Fitting a nanobody to an HxlR-type helix-turn-helix protein

How can a binder grip a largely helical surface where aromatic and aliphatic side chains lie among charged ones? Covering nonpolar groups releases ordered water, but covering a charge without supplying a partner carries a cost. That is the problem posed by this site on an HTH hxlR-type domain-containing protein from Eubacteriales.

Target sequence: MKKEPCYLQDFGYERFETIVGMIGGKWKLRIIYMLAFHEVLRYGELKRLLAPITHKMLTNQLKELEKDGLIIRKEYPQVPPKVEYYLSEMGKGLRPVVKAMYEWIEKYDIE

Starting binder, a 113-residue nanobody: QVQLQESGGGLVQPGGSLRLSCAASGTTIRNNPMGWYRQAPGKERELVASIIRGVPPYYAESVEGRFTISRDNVKNTLYLQMNSLKPEDTAMYYCRDFFHESWGQGTQVTVSS

Folding the sequences together gives this model.
Amino acid sequence: MKKEPCYLQDFGYERFETIVGMIGGKWKLRIIYMLAFHEVLRYGELKRLLAPITHKMLTNQLKELEKDGLIIRKEYPQVPPKVEYYLSEMGKGLRPVVKAMYEWIEKYDIE
Amino acid sequence: QVQLQESGGGLVQPGGSLRLSCAASGTTIRNNPMGWYRQAPGKERELVASIIRGVPPYYAESVEGRFTISRDNVKNTLYLQMNSLKPEDTAMYYCRDFFHESWGQGTQVTVSS
Repeated sequence: MKKEPCYLQDFGYERFETIVGMIGGKWKLRIIYMLAFHEVLRYGELKRLLAPITHKMLTNQLKELEKDGLIIRKEYPQVPPKVEYYLSEMGKGLRPVVKAMYEWIEKYDIE
Repeated sequence: QVQLQESGGGLVQPGGSLRLSCAASGTTIRNNPMGWYRQAPGKERELVASIIRGVPPYYAESVEGRFTISRDNVKNTLYLQMNSLKPEDTAMYYCRDFFHESWGQGTQVTVSS
């Protein structure tokens, strides 16, 4: 039995479009990166780490990531309220993807 | 291949200062996300500070205002300046390069009167 290159035949462009929709754009991968590295961050900490992101943009990006199941928002009922963000199990599954992107860019900087 | 060697720990009185060093070999730390962690007896290892090129440093709430993370790209060395030390800062301190999944042996910091 001859084995063909599975990645070319098994990977549909529609599935790639799904990936781009979930993590594409200027901020979503950067948010995922910061949460993967720091594990848990509050809104203000994310805002500071991702400067110059606006409040409006950060809020919208976090809502989309939560809707797509990549991050979890945890609110603690206290005064003042404490809100924390962290990666879901599905979001943690992106850690190897981020590492591979970094390894790729490091390879070409060395050459 | 990549090795991280922590140093600079010791015994110090409350209110004192120490500067920890983490010498890296086998990699260049300039572009790598780097962090300092600590582990007190009976507790889990926790991130106390991180440095990412082009990003403001992160500090855990318990150390903010007292600790400063920095790196020297010429010496390929990560630092943690620890001021106003408290007994609750007593722990083994580790540095980590997030792309390499190994830890150094650590350096002990003990704060007691």

All structures and binding effects here are computed, with none measured in the laboratory. Numbering runs sequentially along each chain and follows no antibody scheme. Each mutant is made from, and compared with, the reference, meaning the best design so far.

1. In the starting binder, CDR3's Phe99 lies against target Lys99 and Tyr102, with a backbone hydrogen bond to the lysine, while Glu101 has no lasting partner. Assess whether F99L+E101A damages binding. It does; predicted binding suffers greatly. No reliable bound arrangement emerges, so contacts cannot show which substitution is responsible.

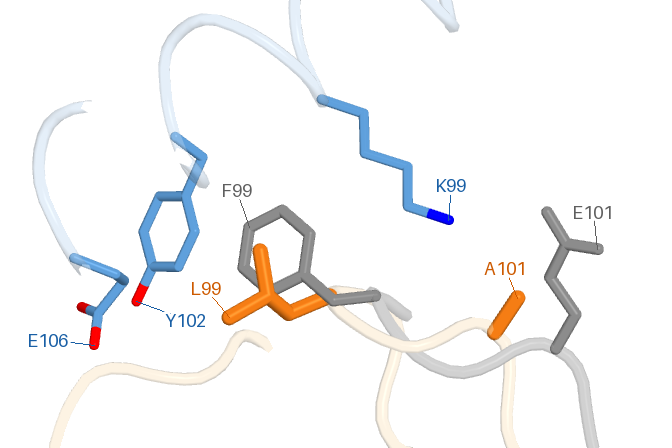
F99L+E101A is overlaid on the earlier pose near target Lys99, Tyr102 and Glu106, with old side chains gray, new ones orange and target residues blue. Only one of the repeated predictions is pictured each time, with dashes for its possible hydrogen bonds; the discussion ignores those that don't recur across predictions.

2. Binder Arg96 has no consistent target contact, and Phe99 rests on target Lys99 and Tyr102. After R96W+F99I, does the nanobody bind more or less avidly? More avidly, the prediction says, and this mutant becomes the reference. Trp96 reaches target Phe37, Ile99 keeps only target Tyr102, and binder Phe98 gains target Tyr33. The added aromatic packing may explain the gain, although neither substitution is tested alone.

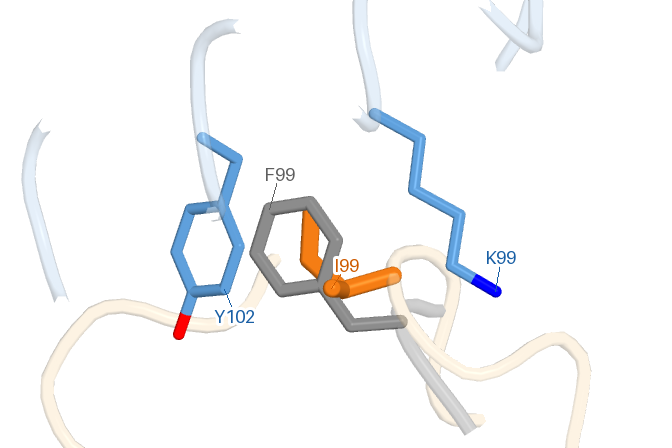
F99I is shown beside target Lys99 and Tyr102.

3. CDR1's Asn32 grazes target Tyr102, and CDR2's Val55 sits against target Met34 and Leu49. For N32Q+V55K, indicate the direction of any change in binding. Steeply downward, as modelled. Gln32 remains marginal, while Lys55 keeps target Met34 and hydrogen-bonds to the Leu49 backbone. Bringing a charge to this nonpolar patch may cost more than the bond repays.

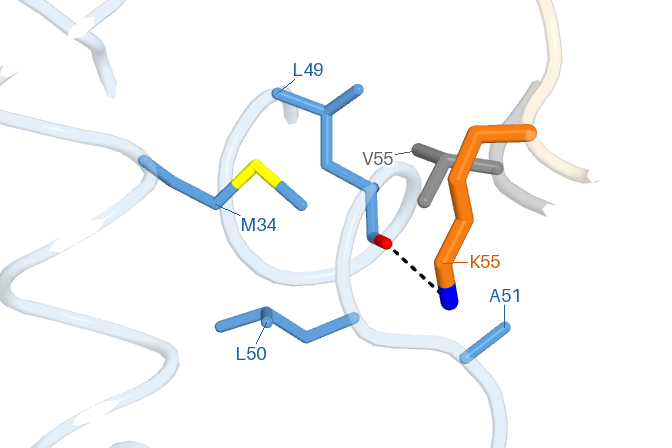
V55K appears with target Met34, Leu49, Leu50 and Ala51.

4. Binder Asn32 skims target Tyr102, while Phe98 covers target Tyr33, Ala36 and Phe37. Explain what N32R+F98I does to binding. It impairs computed binding. Arg32 forms a salt bridge with target Glu106, and binder Arg30 and Arg53 pair with target Glu111. However, Ile98 retains only target Phe37, which binder Trp96 no longer reaches. Salt bridges apparently fail to make up for the lost nonpolar packing.

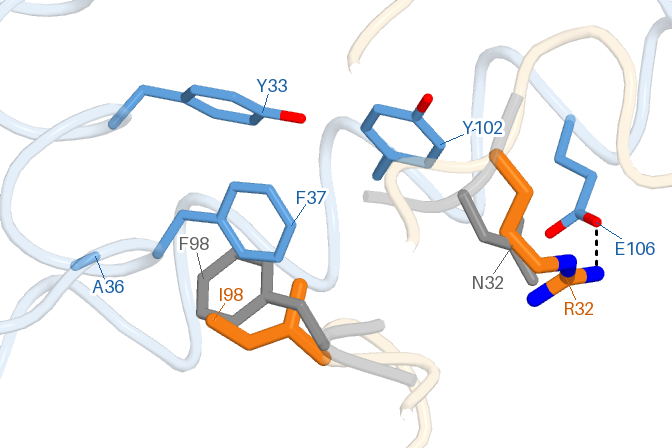
N32R+F98I is drawn with target Tyr33, Ala36, Phe37, Tyr102 and Glu106.

5. In CDR1, Pro33 nestles against target Tyr33 and Phe37, and Gly35 just brushes that phenylalanine. Assess whether P33Y+G35Y damages binding. It does; modelled binding suffers severely, and the complex is left uncertain. Two bulky rings may simply not fit where small residues approach the target.

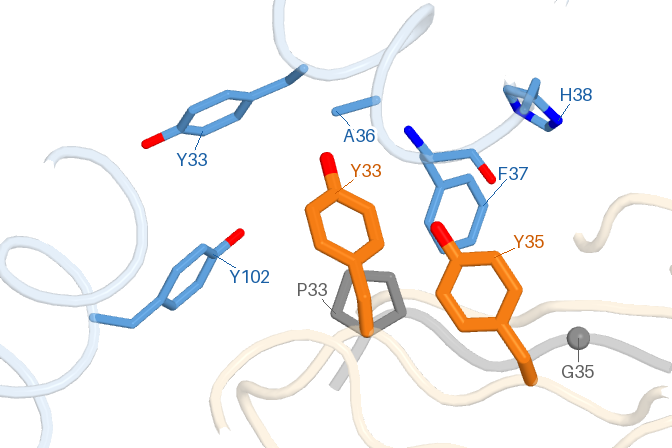
P33Y+G35Y is shown among target Tyr33, Ala36, Phe37, His38 and Tyr102.

6. In CDR2, Ile52 contacts target Met34 and Phe37, while Pro56 lies at the edge of target Arg48 and Leu49. After I52W+P56Q, is binding more or less avid? Far less avid, by prediction. Trp52 meets target Arg30, Tyr33 and Met34 but misses Phe37, and Gln56 makes a backbone hydrogen bond with target Leu49. Binder Ser50 loses its bond to target His38, suggesting that the new contacts disturb the existing fit.

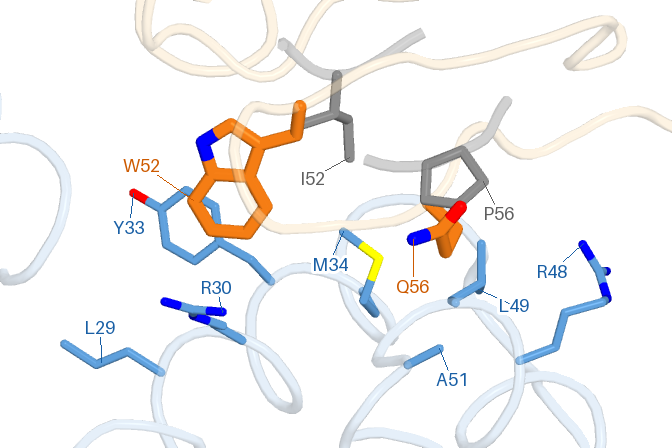
I52W+P56Q appears near target Arg30, Tyr33, Met34, Arg48 and Leu49.

7. CDR2's Tyr58 lies across target His38, Leu41 and Glu45, and binder Phe98 across target Tyr33, Ala36 and Phe37. For Y58T+F98S, which way does binding move? Downward: predicted binding deteriorates sharply. No dependable pose is found, plausibly because small polar side chains cannot replace the surface of two aromatic rings.

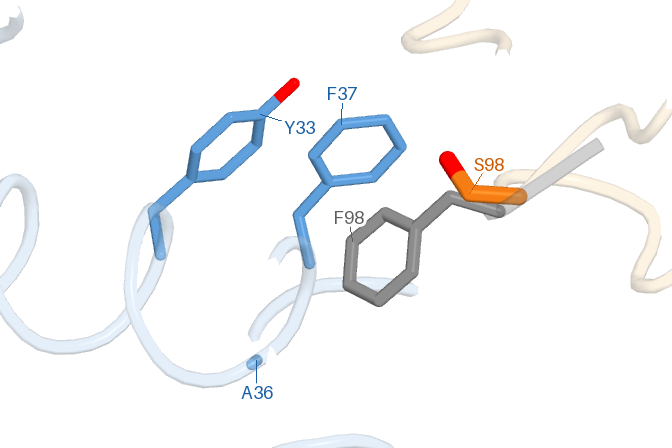
F98S is drawn beside target Tyr33, Ala36 and Phe37.

8. Binder Ile52 touches target Met34 and Phe37, and Tyr58 touches target His38, Leu41 and Glu45. Explain what I52R+Y58M does to binding. It greatly impairs expected binding, and the nanobody cannot be placed with confidence. A charge in a greasy location is one possible cause, and loss of the tyrosine ring is another.

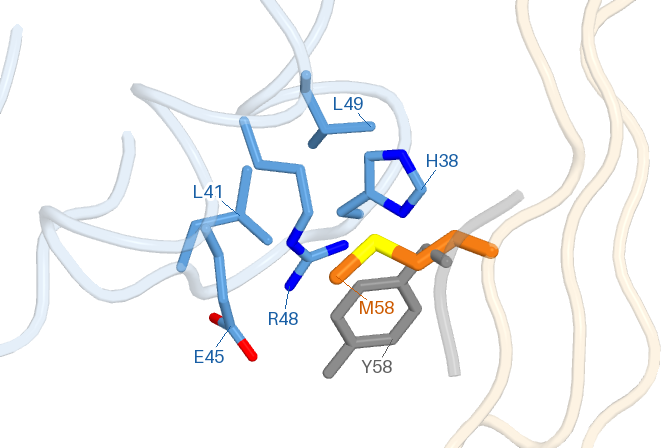
Y58M is shown with target His38, Leu41, Glu45, Arg48 and Leu49.

9. CDR2's Ser50 contacts target Phe37 and hydrogen-bonds to His38, while binder Ile52 leans on target Met34 and Phe37. Assess whether S50W+I52V damages binding. It does; computed binding suffers heavily. Without a trustworthy structure, crowding by the indole and lost packing from the shorter valine both remain conjectures.

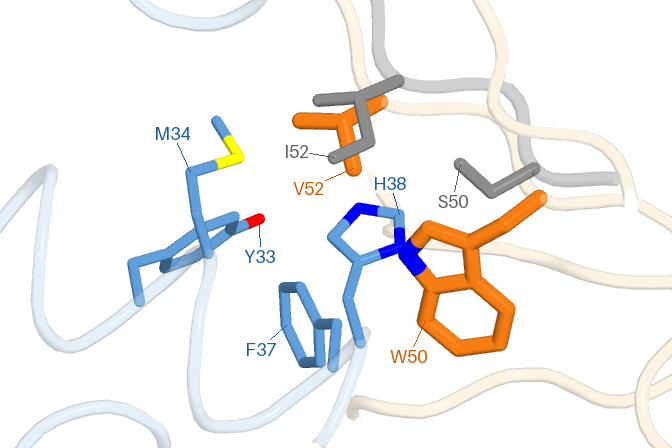
S50W+I52V appears with target Tyr33, Met34, Phe37 and His38.

10. Binder Tyr58 adjoins target His38, Leu41 and Glu45, and Phe98 spans target Tyr33, Ala36 and Phe37. After Y58H+F98L, does the nanobody bind more or less avidly? Less avidly, in the model. His58 preserves the tyrosine's contacts and adds a hydrogen bond to target Arg48, but Leu98 reaches only target Phe37. As with isoleucine, a branched side chain at 98 seems to cover too little.

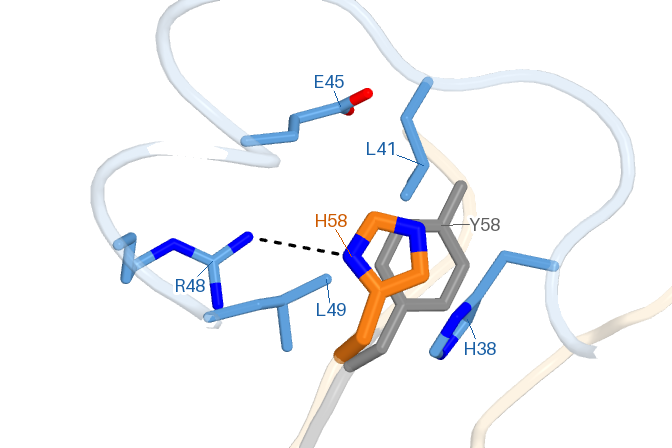
Y58H is drawn among target His38, Leu41, Glu45, Arg48 and Leu49.

11. Binder Ser50 engages target Phe37 and His38, and Phe98 engages target Tyr33, Ala36 and Phe37. For S50Y+F98M, indicate the direction of any change. Upward: predicted binding improves, making this the reference. Tyr50 lies against target Met34, Phe37 and His38 and keeps the hydrogen bond to the histidine, while Met98 preserves the phenylalanine's contacts. The nanobody shifts, its Ile52 and Val55 leaving target Met34 as its Asn31 and Pro33 reach target Tyr102. Fuller packing around target Phe37 probably helps, though this pair alone cannot apportion credit.

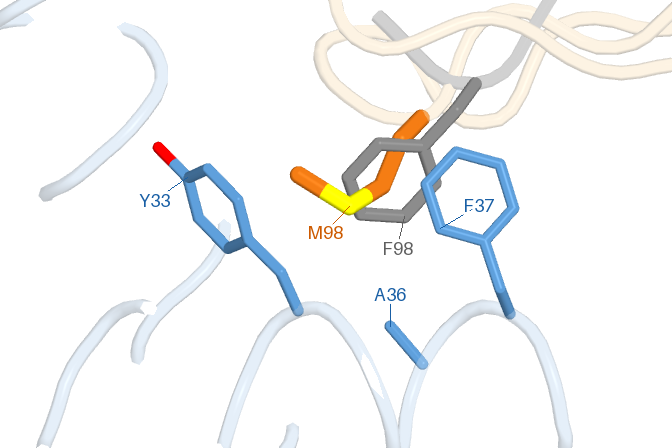
F98M is shown against target Tyr33, Ala36 and Phe37.

12. Binder Tyr58 now touches target His38 and Leu49, and Glu101 forms a salt bridge with target Arg95. Explain what Y58W+E101N does to binding. It leaves modelled binding about the same, and the reference stands. Trp58 keeps the same neighbours, and Asn101 touches target Arg95 without pairing charges. Both changes may be tolerated, or their effects may cancel.

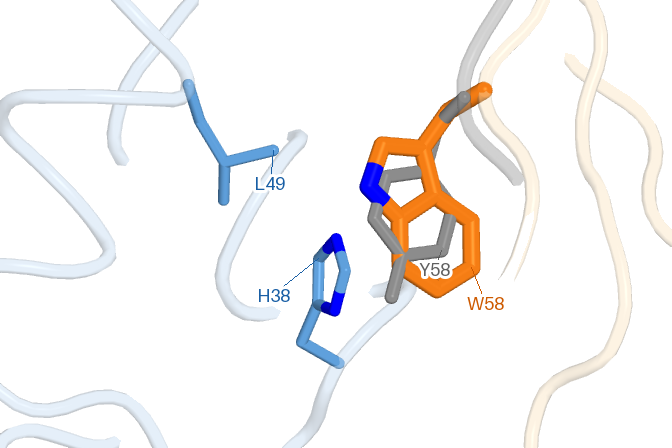
Y58W appears beside target His38 and Leu49.

13. Binder Ile99 rests on target Lys99 and Tyr102, with a backbone hydrogen bond to target Arg95. Assess whether I99Y damages binding. It does; predicted binding suffers greatly, and no convincing pose remains. The starting design accommodates phenylalanine here, so the trouble may be the hydroxyl, or less room in the shifted pose.

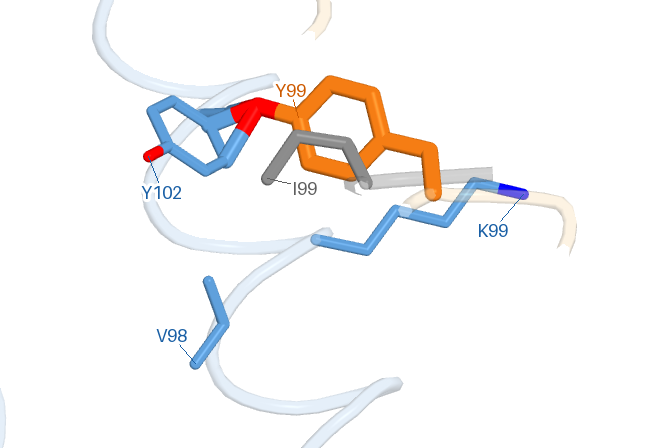
I99Y is drawn with target Val98, Lys99 and Tyr102.

14. Binder Gly35 scarcely reaches target Phe37, and Glu101 pairs with target Arg95. After G35I+E101Y, is binding more or less avid? Much less avid, as computed. Tyr101 contacts target Arg95 without a salt bridge. Ile35 meets target Phe37, but binder Leu47 and Trp96 lose it, suggesting that bulk at 35 displaces useful neighbours.

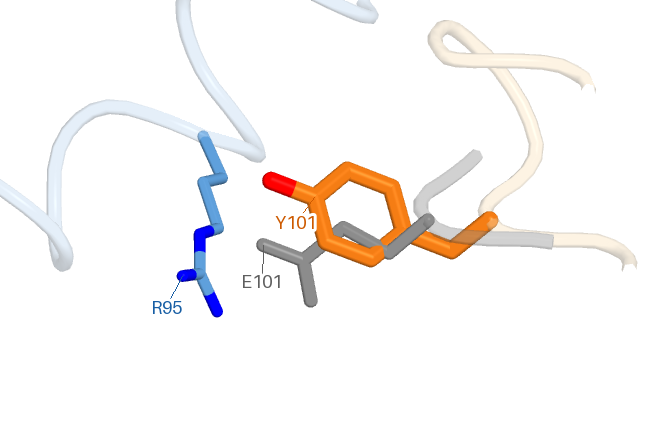
E101Y is shown next to target Arg95.

15. CDR2's Arg53 forms a salt bridge with target Glu111. For R53K, which way does binding move? Neither way appreciably, by prediction, so the reference keeps arginine. Lys53 makes only glancing contact with the glutamate, which suggests that this bridge contributes little.

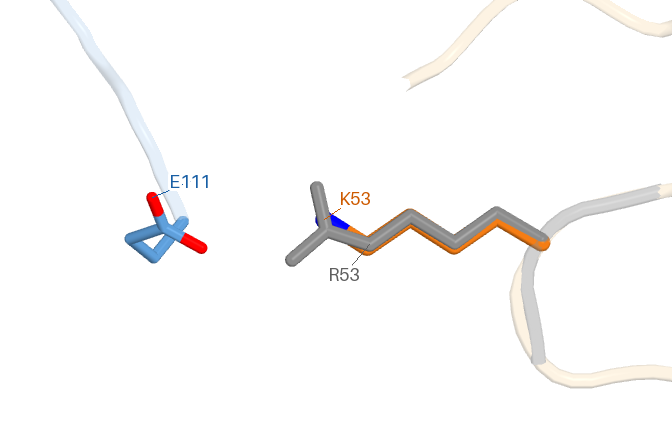
R53K appears with target Glu111.

16. Binder Tyr50 contacts target Met34, Phe37 and His38, hydrogen-bonding to the last. Explain what the reversion Y50S does to binding. It impairs predicted binding. Ser50 still bonds to target His38, but the pose shifts and framework Tyr37 loses its hydrogen bond to the backbone of target Phe37. This single change supports Tyr50, whose advantage probably lies in its ring's packing.

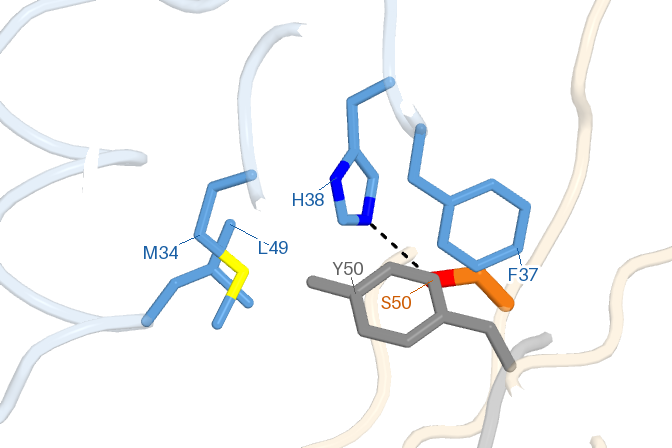
Y50S is drawn near target Met34, Phe37, His38 and Leu49.

17. Binder Asn32 only brushes target Tyr102. Assess whether N32L damages binding. It doesn't; modelled binding improves, and this mutant becomes the reference. Leu32 settles against target Tyr102 as binder Pro33 leaves it, while binder Asn31 gains target Glu106 and Trp96 gains target Ala36. A nonpolar side chain likely suits the tyrosine ring better than an amide does.

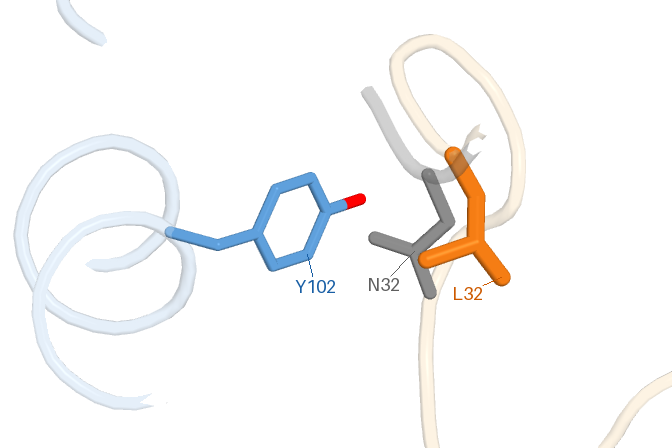
N32L is shown beside target Tyr102.

18. Binder Met98 lies along target Tyr33, Ala36 and Phe37. After the reversion M98F, does the nanobody bind more or less avidly? Less avidly, the model suggests. Phe98 keeps those partners and adds target Arg95, but binder Trp96 loses target Ala36 and Asn31 loses its packing against target Glu106. Flexible methionine may cover the patch while letting its neighbours settle better.

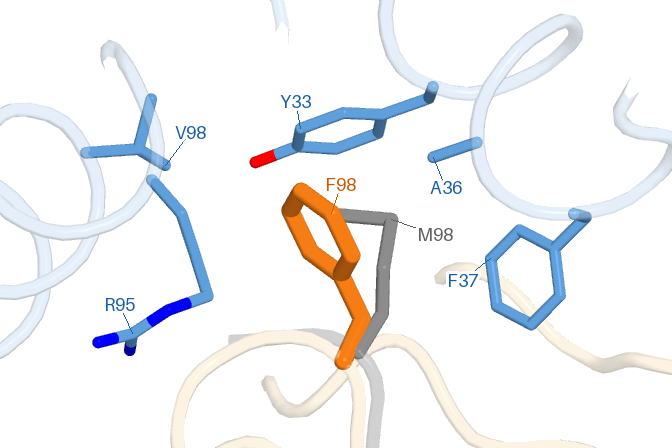
M98F appears among target Tyr33, Ala36, Phe37, Arg95 and Val98.

The best design is mutant 17, which carries N32L+S50Y+R96W+F98M+F99I. It is predicted to bind far better than the starting nanobody, with a confidently modelled interface.

Final sequence: QVQLQESGGGLVQPGGSLRLSCAASGTTIRNLPMGWYRQAPGKERELVAYIIRGVPPYYAESVEGRFTISRDNVKNTLYLQMNSLKPEDTAMYYCWDMIHESWGQGTQVTVSS

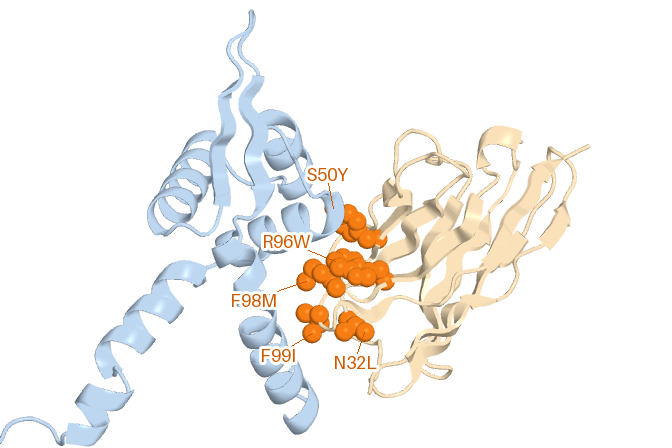
The whole final complex is shown with the target pale blue, the binder pale orange and side chains that differ from the start as orange spheres.

What does this target want from a binder? The predictions favor close, largely nonpolar packing around target Phe37, supplied by binder Pro33, Leu47, Tyr50, Ile52, Trp96 and Met98. At binder position 50 they favor tyrosine, which both packs and hydrogen-bonds to target His38. At 98 they favor flexible methionine, which spans target Tyr33, Ala36 and Phe37. A second patch, at target Tyr102, suits the aliphatic binder residues Leu32 and Ile99. Single substitutions support Leu32, Tyr50 and Met98, whereas the gain from Trp96 and Ile99 belongs to the pair.

Around these patches, a large aromatic side chain at binder position 58 appears suitable, and the salt bridges from binder Arg53 and Glu101 seem dispensable. The predictions disfavor tyrosine at binder position 99. With less certainty, because the evidence comes from paired substitutions, they also disfavor bulk at 33 and 35, tryptophan at 50 or 52, positive charge at 52 or 55, and small or branched side chains at 98. A new polar contact is not expected to help if it costs packing around target Phe37.